# Single edits to a minibinder against ResA

The target was the thiol-disulfide oxidoreductase ResA from Flavobacteriaceae.

Target sequence: MKILIVFLLFITFAQAQQKSFSEAALNDVFLSENNKEITLSEVLQQYKGKTVFIDIWASWCKDCIVGMPKVQKLREKNPEIIFLFLSLDKEIDSWKHGIEKYGVGGENYFIPSGWKGPFCSSIDLDWIPRYMVINSEGEISLYKAIETNDKKLLKALK

Starting binder sequence: DEERARRIFERHGFPPDSPEEMFYRMQNRLRQILAQKGSVENFSPNHREQLRDFLEIRREFFQ

Predicted structure:
């Protein structure tokens, strides 16, 4: 009885890490740099079989901008990895200006649904920058990191 | 004042929300940074700024 309870608590703790996006998140509609609507599902399908690093950011976010040179260095060191930048800017013009101003290289999309939309709600987004890693099998292998030198993040990129 | 605190929270990447909720989020983020770094002495300049801003807001509005 007590051993079973401890075992169940252990399983519950391990299951706290989300391994896949919800259907609501997958159907959330983003905008490409060409202003085309595309769902998260369609974005991930483009990169099926590759590791995807996600940086959730905004041009108004000081911590995001301070970290951007380190993210770009990580991108340069990992040319086989897709670096996906998902923006919480309020306006498309601010987003596109920010990409140019801060040198945001990689795959850039805008999240019109914002903080309370299906994608952000599904990942319990509580602040930015937020880093995530999707492995080559399409699973979330790193749910949350806040710095690019995080050992769990670096391990997930291998 | 409250508007100043809101601007400080938002600059550090927190969603717009009540001041109390934004305060709790900033506190939780600082706890995560501390756990990862081991001590405040290992904070980056940016994280030290976050800590100073948090402590200022706490003193002015919540104590």
């Amino acid at each position: 009885m007590k051993i079973l309870i401890v075992f169940l608590l252990f399983i519950t703790f391990a299951q706290a890490q989300q391994k896949s996006f919800s259907e609501a998140a997958l159907n959330d509609v983003f905008l490409s740099e060409n202003n085309k609507e595309i769902t998260l599902s369609e974005v991930l399908q483009q990169y099926k079989g590759k590791t995807v690093f996600i940086d959730i950011w905004a041009s108004w976010c000081k911590d995001c901008i301070v970290g951007m040179p380190k993210v770009q260095k990580l991108r340069e060191k990992n040319p086989e990895i897709i670096f996906l930048f998902l923006s919480l800017d309020k306006e498309i013009d601010s987003w596109k200006h920010g990409i140019e101003k801060y040198g945001v290289g990689g795959e850039n999309y805008f999240i019109p649904s914002g903080w309370k939309g299906p994608f952000c709600s599904s990942i319990d987004l509580d602040w930015i920058p937020r880093y995530m890693v999707i492995n080559s099998e399409g699973e979330i292998s790193l749910y949350k990191a806040i710095e690019t030198n995080d050992k769990k993040l670096l391990k997930a990129l291998k | 004042d409250e508007e100043r605190a809101r601007r400080i929270f938002e600059r550090h990447g927190f969603p717009p929300d009540s001041p109390e909720e934004m305060f709790y989020r900033m506190q939780n983020r600082l706890r995560q940074i501390l756990a990862q770094k081991g001590s405040v002495e290992n904070f980056s300049p940016n994280h030290r700024e976050q800590l100073r801003d948090f402590l200022e807001i706490r003193r002015e509005f919540f104590q």

All structures and effects described here came from computational prediction, and none was measured.

## Helices 1 and 2 and the loop between them

Round 1 tested A5F in helix 1 of the binder, where Ala5 had no steady contact with the target. The modelled interface improved, and the edit entered the parent sequence, the best design so far. Phe5 made no steady contact either, so the contacts did not explain the gain.

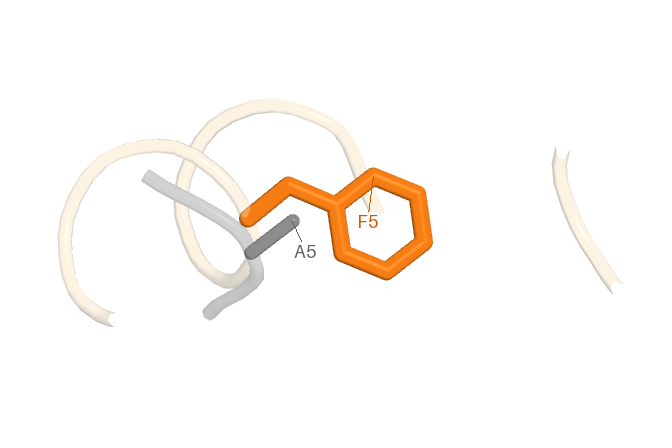
A5F, with the old side chain in gray and the new one in orange; target residues, blue in these close-ups, were too distant to be drawn here. Dashes in these pictures mark polar contacts in a single prediction; some don't hold up in repeat predictions, and the text doesn't count them.

In round 2, R25A shortened a helix 2 arginine that lay against the target's Asp126. The edit was predicted to be very harmful, and the binder could no longer be placed with confidence. Alanine has neither the reach nor the positive charge of arginine, and either might have mattered beside an aspartate.

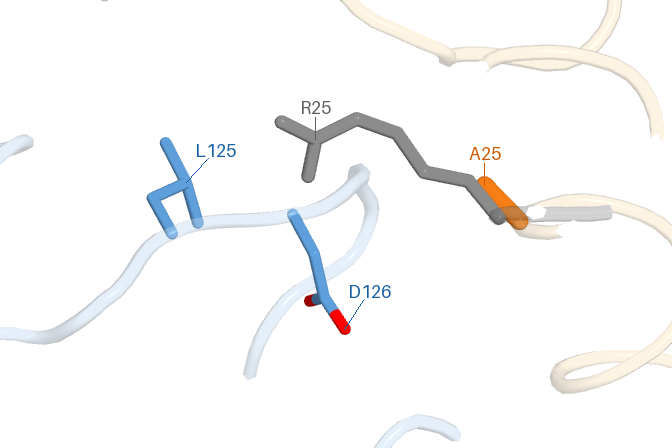
R25A with target residues Leu125 and Asp126.

Round 3 introduced G13Q in the binder's loop, where the backbone of Gly13 was hydrogen-bonded to the backbone of the target's Ile128. The modelled interface deteriorated sharply, leaving no reliable binding arrangement. Glycine allows close approach and unusual backbone angles, so a side chain here probably obstructed the pairing of the main chains.

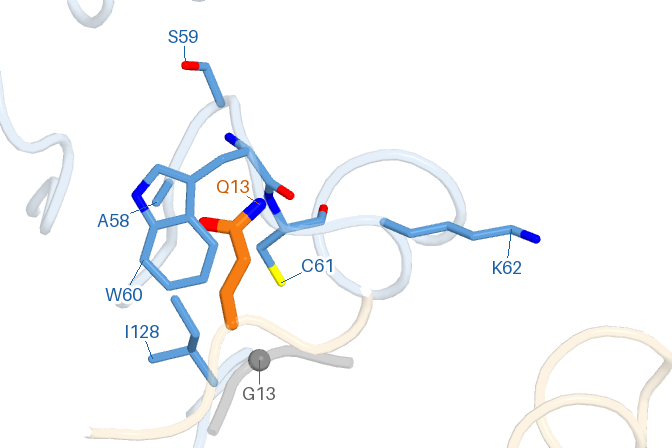
G13Q laid onto the earlier design's pose, with target residues Ala58 to Lys62 and Ile128.

The neighbouring loop residue, Phe14, rested against the target's Trp127 and was changed by F14M in round 4. This was predicted to be strongly harmful, and the position of the binder became uncertain. Methionine is also hydrophobic, which suggested that the tryptophan was better served by the flat, rigid face of an aromatic ring.

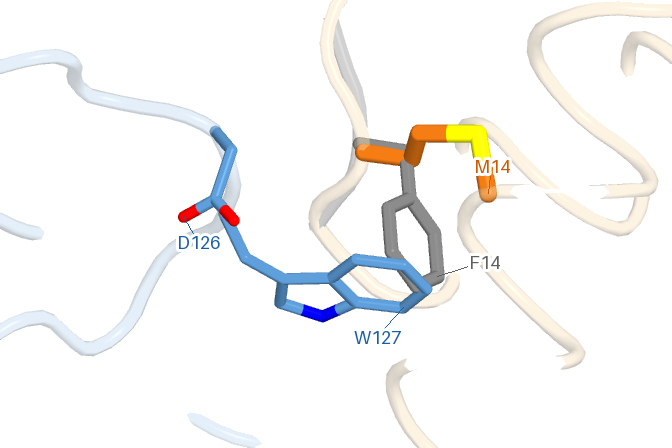
F14M with target residues Asp126 and Trp127.

## The middle of helix 2

Round 5 applied I33E to a binder isoleucine in nonpolar contact with the target's Ile146. The modelled interface deteriorated, and no dependable pose emerged. The loss of hydrophobic packing was a likely cause, perhaps compounded by placing a negative charge near the target's Glu147.

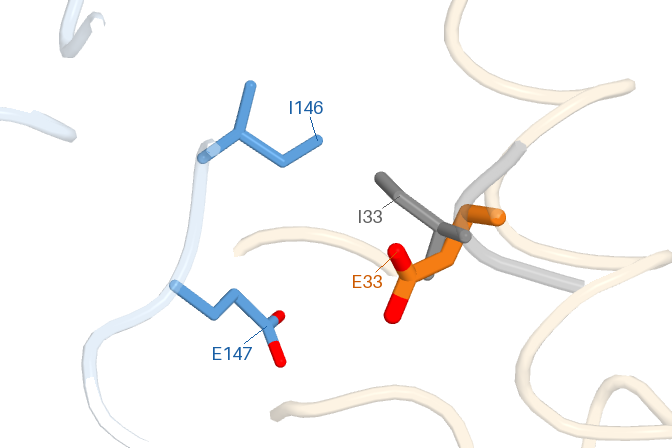
I33E with target residues Ile146 and Glu147.

R29F followed in round 6. The binder's Arg29 formed a salt bridge with the target's Asp63, lay against Trp127 and donated a hydrogen bond to the backbone of Ile128. The edit was predicted to be harmful. Phe29 touched Trp127 and Ile146 but could form neither polar interaction. The ring apparently replaced only the packing role of arginine, and that was not enough.

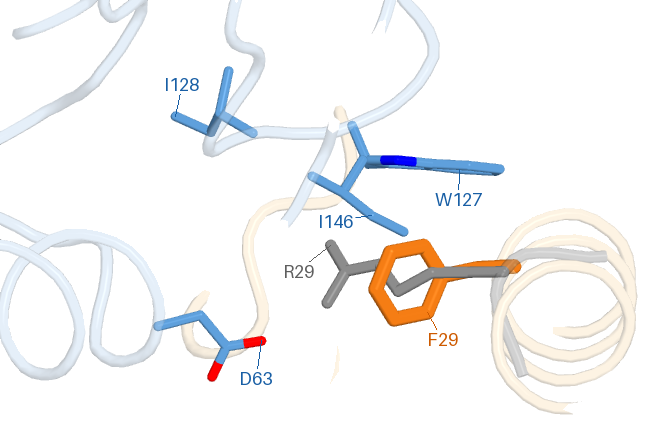
R29F with target residues Asp63, Trp127, Ile128 and Ile146.

## Helix 3

In round 7, R48K exchanged one basic residue for another at a binder position with no persistent target contact. The edit was predicted to be helpful and joined A5F in the parent sequence. Lys48 also lacked a lasting contact, leaving the benefit without a direct explanation at the interface.

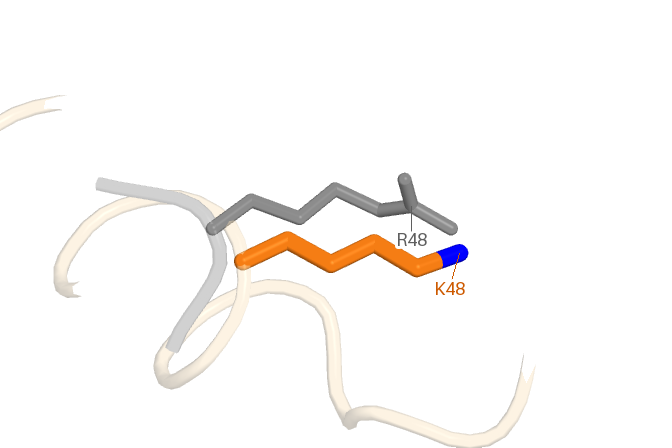
R48K, with no target residue near enough to be drawn.

Round 8 tested E49Q, which neutralised a binder glutamate that formed a salt bridge with the target's Lys62. The change was predicted to be harmless, leaving the result about the same, and the parent sequence kept Glu49. Gln49 had no steady partner on the target. The bridge therefore seemed to contribute little, as is common for charge pairs exposed to water.

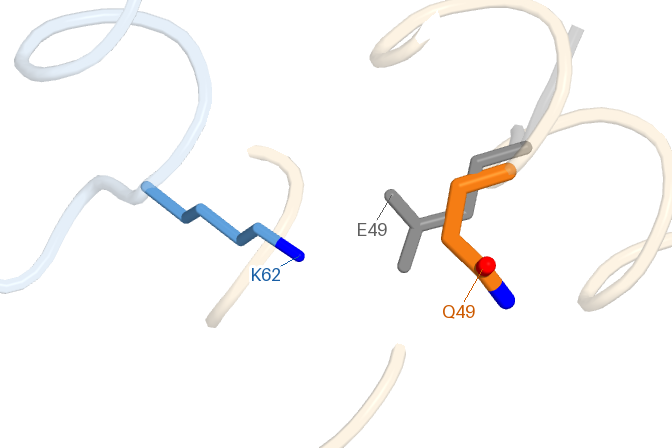
E49Q with target residue Lys62.

Round 9 made H47T, replacing a binder histidine that leaned on the target's Glu147 in the parent sequence. The modelled interface improved greatly, and the edit was carried forward with A5F and R48K. Thr47 formed a hydrogen bond to Glu147. Elsewhere, the binder's His12 came into contact with the target's Asp63, and the binder's Lys37 gained a hydrogen bond to Asn149. A small hydroxyl-bearing side chain suits a carboxylate, and the distant gains suggested that removing the bulkier ring also let the binder settle more snugly.

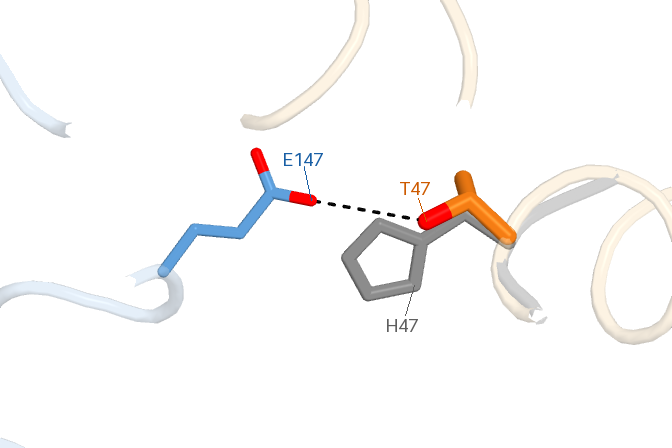
H47T with target residue Glu147, the old binder being laid onto the new pose.

## Along helices 2 and 3

In round 10, Q36N shortened the helix 2 glutamine that touched the target's Asp150. The edit was predicted to be very harmful, with no trustworthy placement of the binder. Asparagine keeps the amide but is one methylene shorter and less favorable in a helix, so lost reach or a less stable helix could have been responsible.

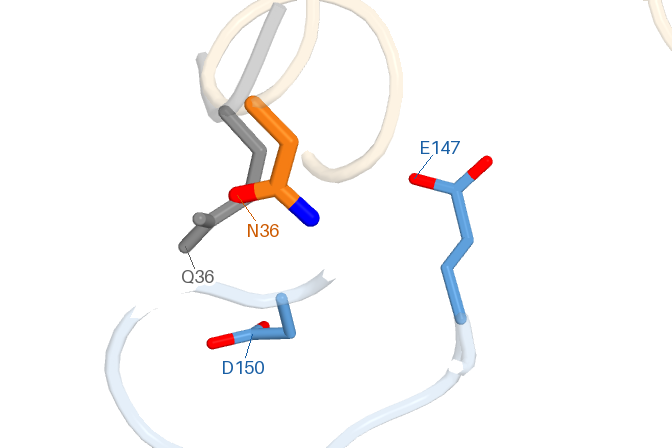
Q36N with target residues Glu147 and Asp150.

Round 11 tried R25A on the updated parent sequence, in which the binder's Arg25 only grazed the target's Asp126 and Trp127. The modelled interface deteriorated severely, and the pose was again uncertain. Such light contact hardly accounted for the loss. Both tests of this edit were compatible with a longer-range attraction to Asp126 or with a role in the binder's own structure.

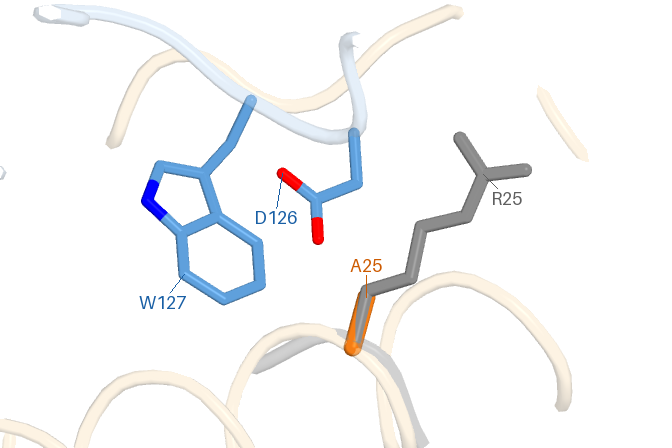
R25A with target residues Asp126 and Trp127.

R58Q, in round 12, removed a positive charge from helix 3 at a position without a steady target partner. It was predicted to be highly harmful, and the complex no longer had a well-defined arrangement. The interface contacts offered no reason, although Arg58 might have supported the binder's fold or its overall charge balance.

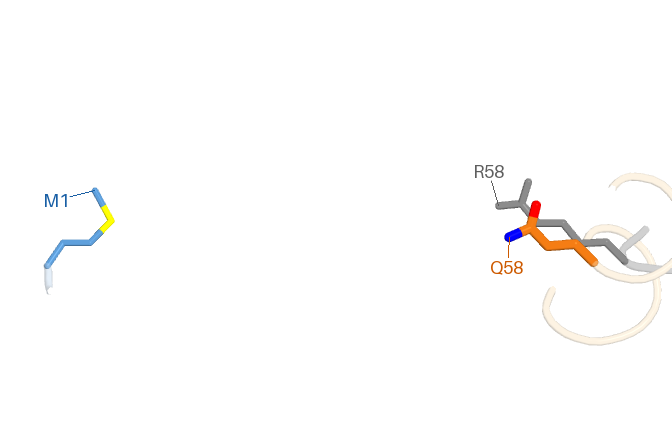
R58Q with target residue Met1.

Round 13 introduced N46R in helix 3, where Asn46 was hydrogen-bonded to the target's Asp63 and nestled against Val66. The modelled interface deteriorated greatly. Arg46 still touched both residues, but its hydrogen bond went to the backbone of Asp63 and no salt bridge formed. In helix 2 of the binder, Arg29 lost its hydrogen bond to Ile128 and Gln32 lost its contact with Trp127. The long side chain probably crowded the site and displaced its neighbours, despite a charge that looked suitable for Asp63.

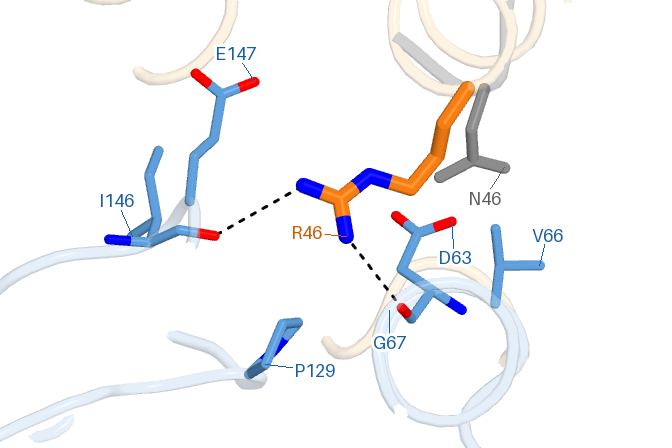
N46R with target residues Asp63, Val66, Gly67, Pro129, Ile146 and Glu147.

Round 14 returned to helix 2 with R29A. In this parent sequence, Arg29 paired with the charge of the target's Asp63, bonded to the Ile128 backbone and lay against Trp127 and Ile146. The edit was predicted to be severely harmful, and the binder could not be positioned reliably. Phenylalanine had preserved the packing at a more moderate cost, whereas alanine offered neither bulk nor polar groups. Although the parents differed, the comparison suggested that both roles of the arginine mattered.

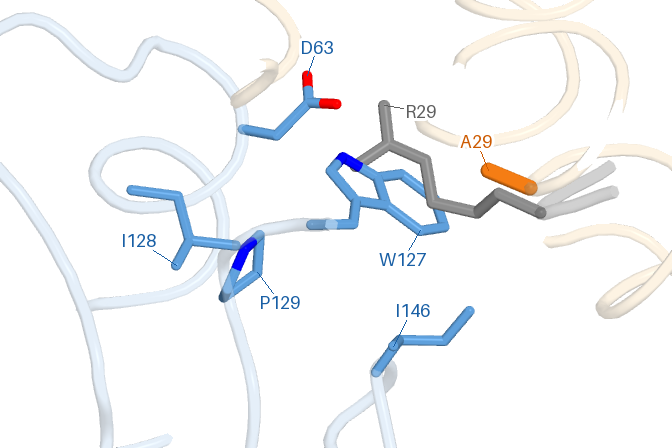
R29A with target residues Asp63, Trp127, Ile128, Pro129 and Ile146.

## The loop and its flanking helices

In round 15, P15F replaced the binder's loop proline, which sat against the target's Trp115. The modelled interface deteriorated sharply, and its geometry became uncertain. Proline both restrains a loop and offers a compact ring that fits well against tryptophan. Phenylalanine probably loosened the backbone or was too large for the space.

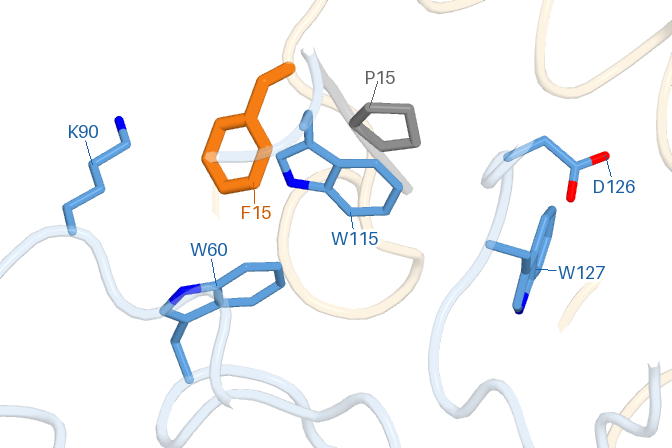
P15F with target residues Trp60, Lys90, Trp115, Asp126 and Trp127.

Round 16 tested I33A at the helix 2 position that contacted the target's Ile146. This edit was predicted to be harmful. Ala33 made no steady contact with the target. Since a small neutral residue had now fallen short as well as a charged one, the simplest inference was that the position needed enough nonpolar bulk to reach Ile146.

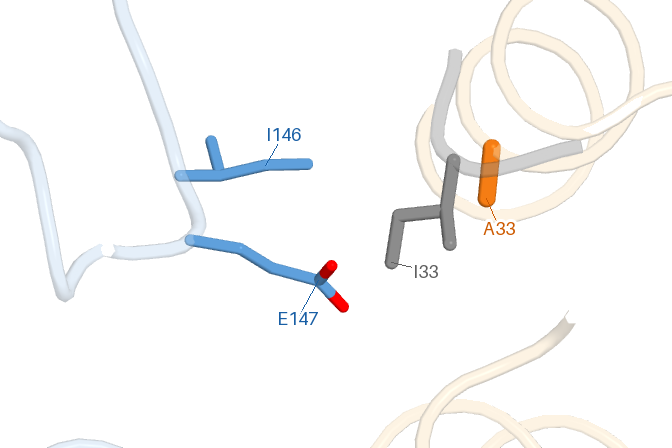
I33A with target residues Ile146 and Glu147.

E10F was made in round 17. In helix 1 of the parent sequence, Glu10 lay along the target's Trp60 and formed a salt bridge with Lys90. The modelled interface deteriorated greatly. Phe10 kept the Trp60 contact but lost the bridge, while the binder's Arg25 gained a hydrogen bond to the backbone of Asp126. Glutamate probably suited the site because its methylenes could meet the tryptophan while its carboxylate paired with the lysine.

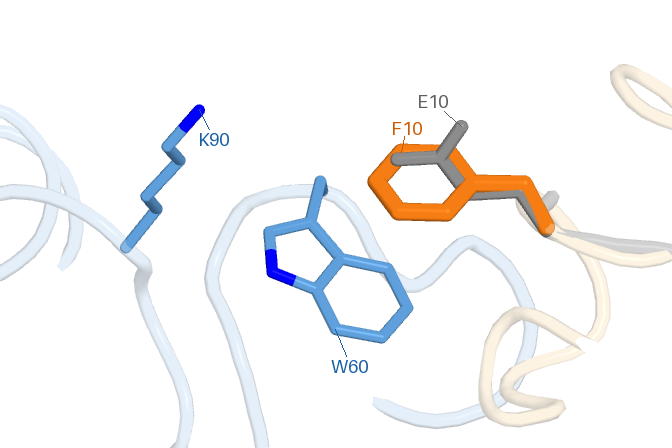
E10F with target residues Trp60 and Lys90.

Round 18 applied R31L to a helix 2 arginine with no lasting contact on the target. The edit was predicted to be very harmful. Leu31 made no steady contact either, and the binder's Gln36 even gained a hydrogen bond to the target's Asp150, so the contacts did not explain the loss. Like R25A, R29A and R58Q, it removed a positive charge, but a shared cause remained conjecture.

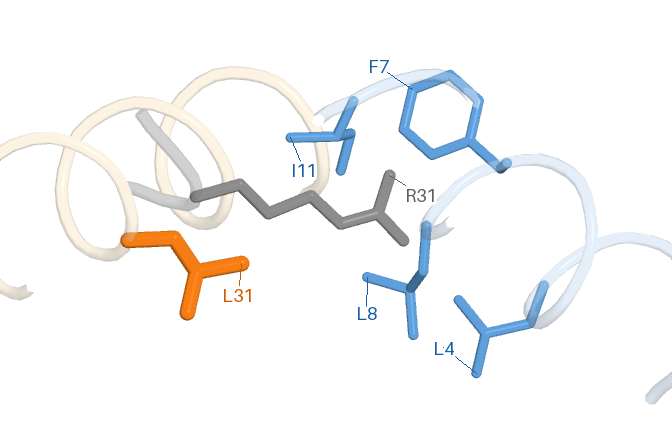
R31L with target residues Leu4, Phe7, Leu8 and Ile11.

## The interface as a whole

The best design was the parent sequence established in round 9, carrying A5F+H47T+R48K. Its interface was confidently predicted and was much improved over that of the starting binder.

Final binder sequence: DEERFRRIFERHGFPPDSPEEMFYRMQNRLRQILAQKGSVENFSPNTKEQLRDFLEIRREFFQ

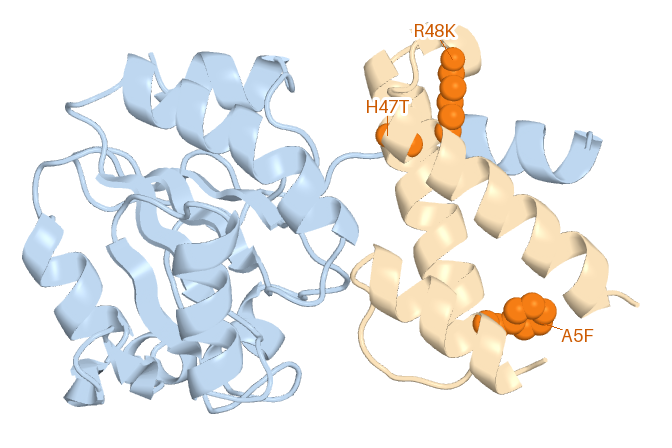
The whole final complex, with the target in pale blue, the binder in pale orange and the side chains that differ from the start as orange spheres.

The predictions favored a binder whose loop fitted closely against the target's backbone and tryptophans: Gly13 pairing with the Ile128 main chain, aromatic Phe14 on Trp127 and compact Pro15 on Trp115. Just before the loop, acidic Glu10 served both Trp60 and Lys90. In helix 2, they favored Arg29 to link Asp63 with the Ile128 backbone while covering Trp127 and Ile146, a sizeable hydrophobic residue at 33 for Ile146, and the full length of Gln36 beside Asp150.

In helix 3, small polar side chains were favored, with Asn46 at the target's Asp63 and Thr47 at Glu147. The binder's Arg11, His12, Gln32, Lys37 and Gln50 also made contacts but were not varied, and the Glu49 bridge to the target's Lys62 appeared dispensable. Phe5 and Lys48 were preferred for reasons the contacts did not reveal.

The predictions argued against adding bulk at binder positions 13, 15 and 46, losing the ring at 14, shortening 29, 33 or 36, placing an acid at 33, and trading the charge at 10 or 29 for an aromatic ring. They also favored keeping Arg25, Arg31 and Arg58, whose replacement was very harmful in the models even though they made little or no steady contact with the target.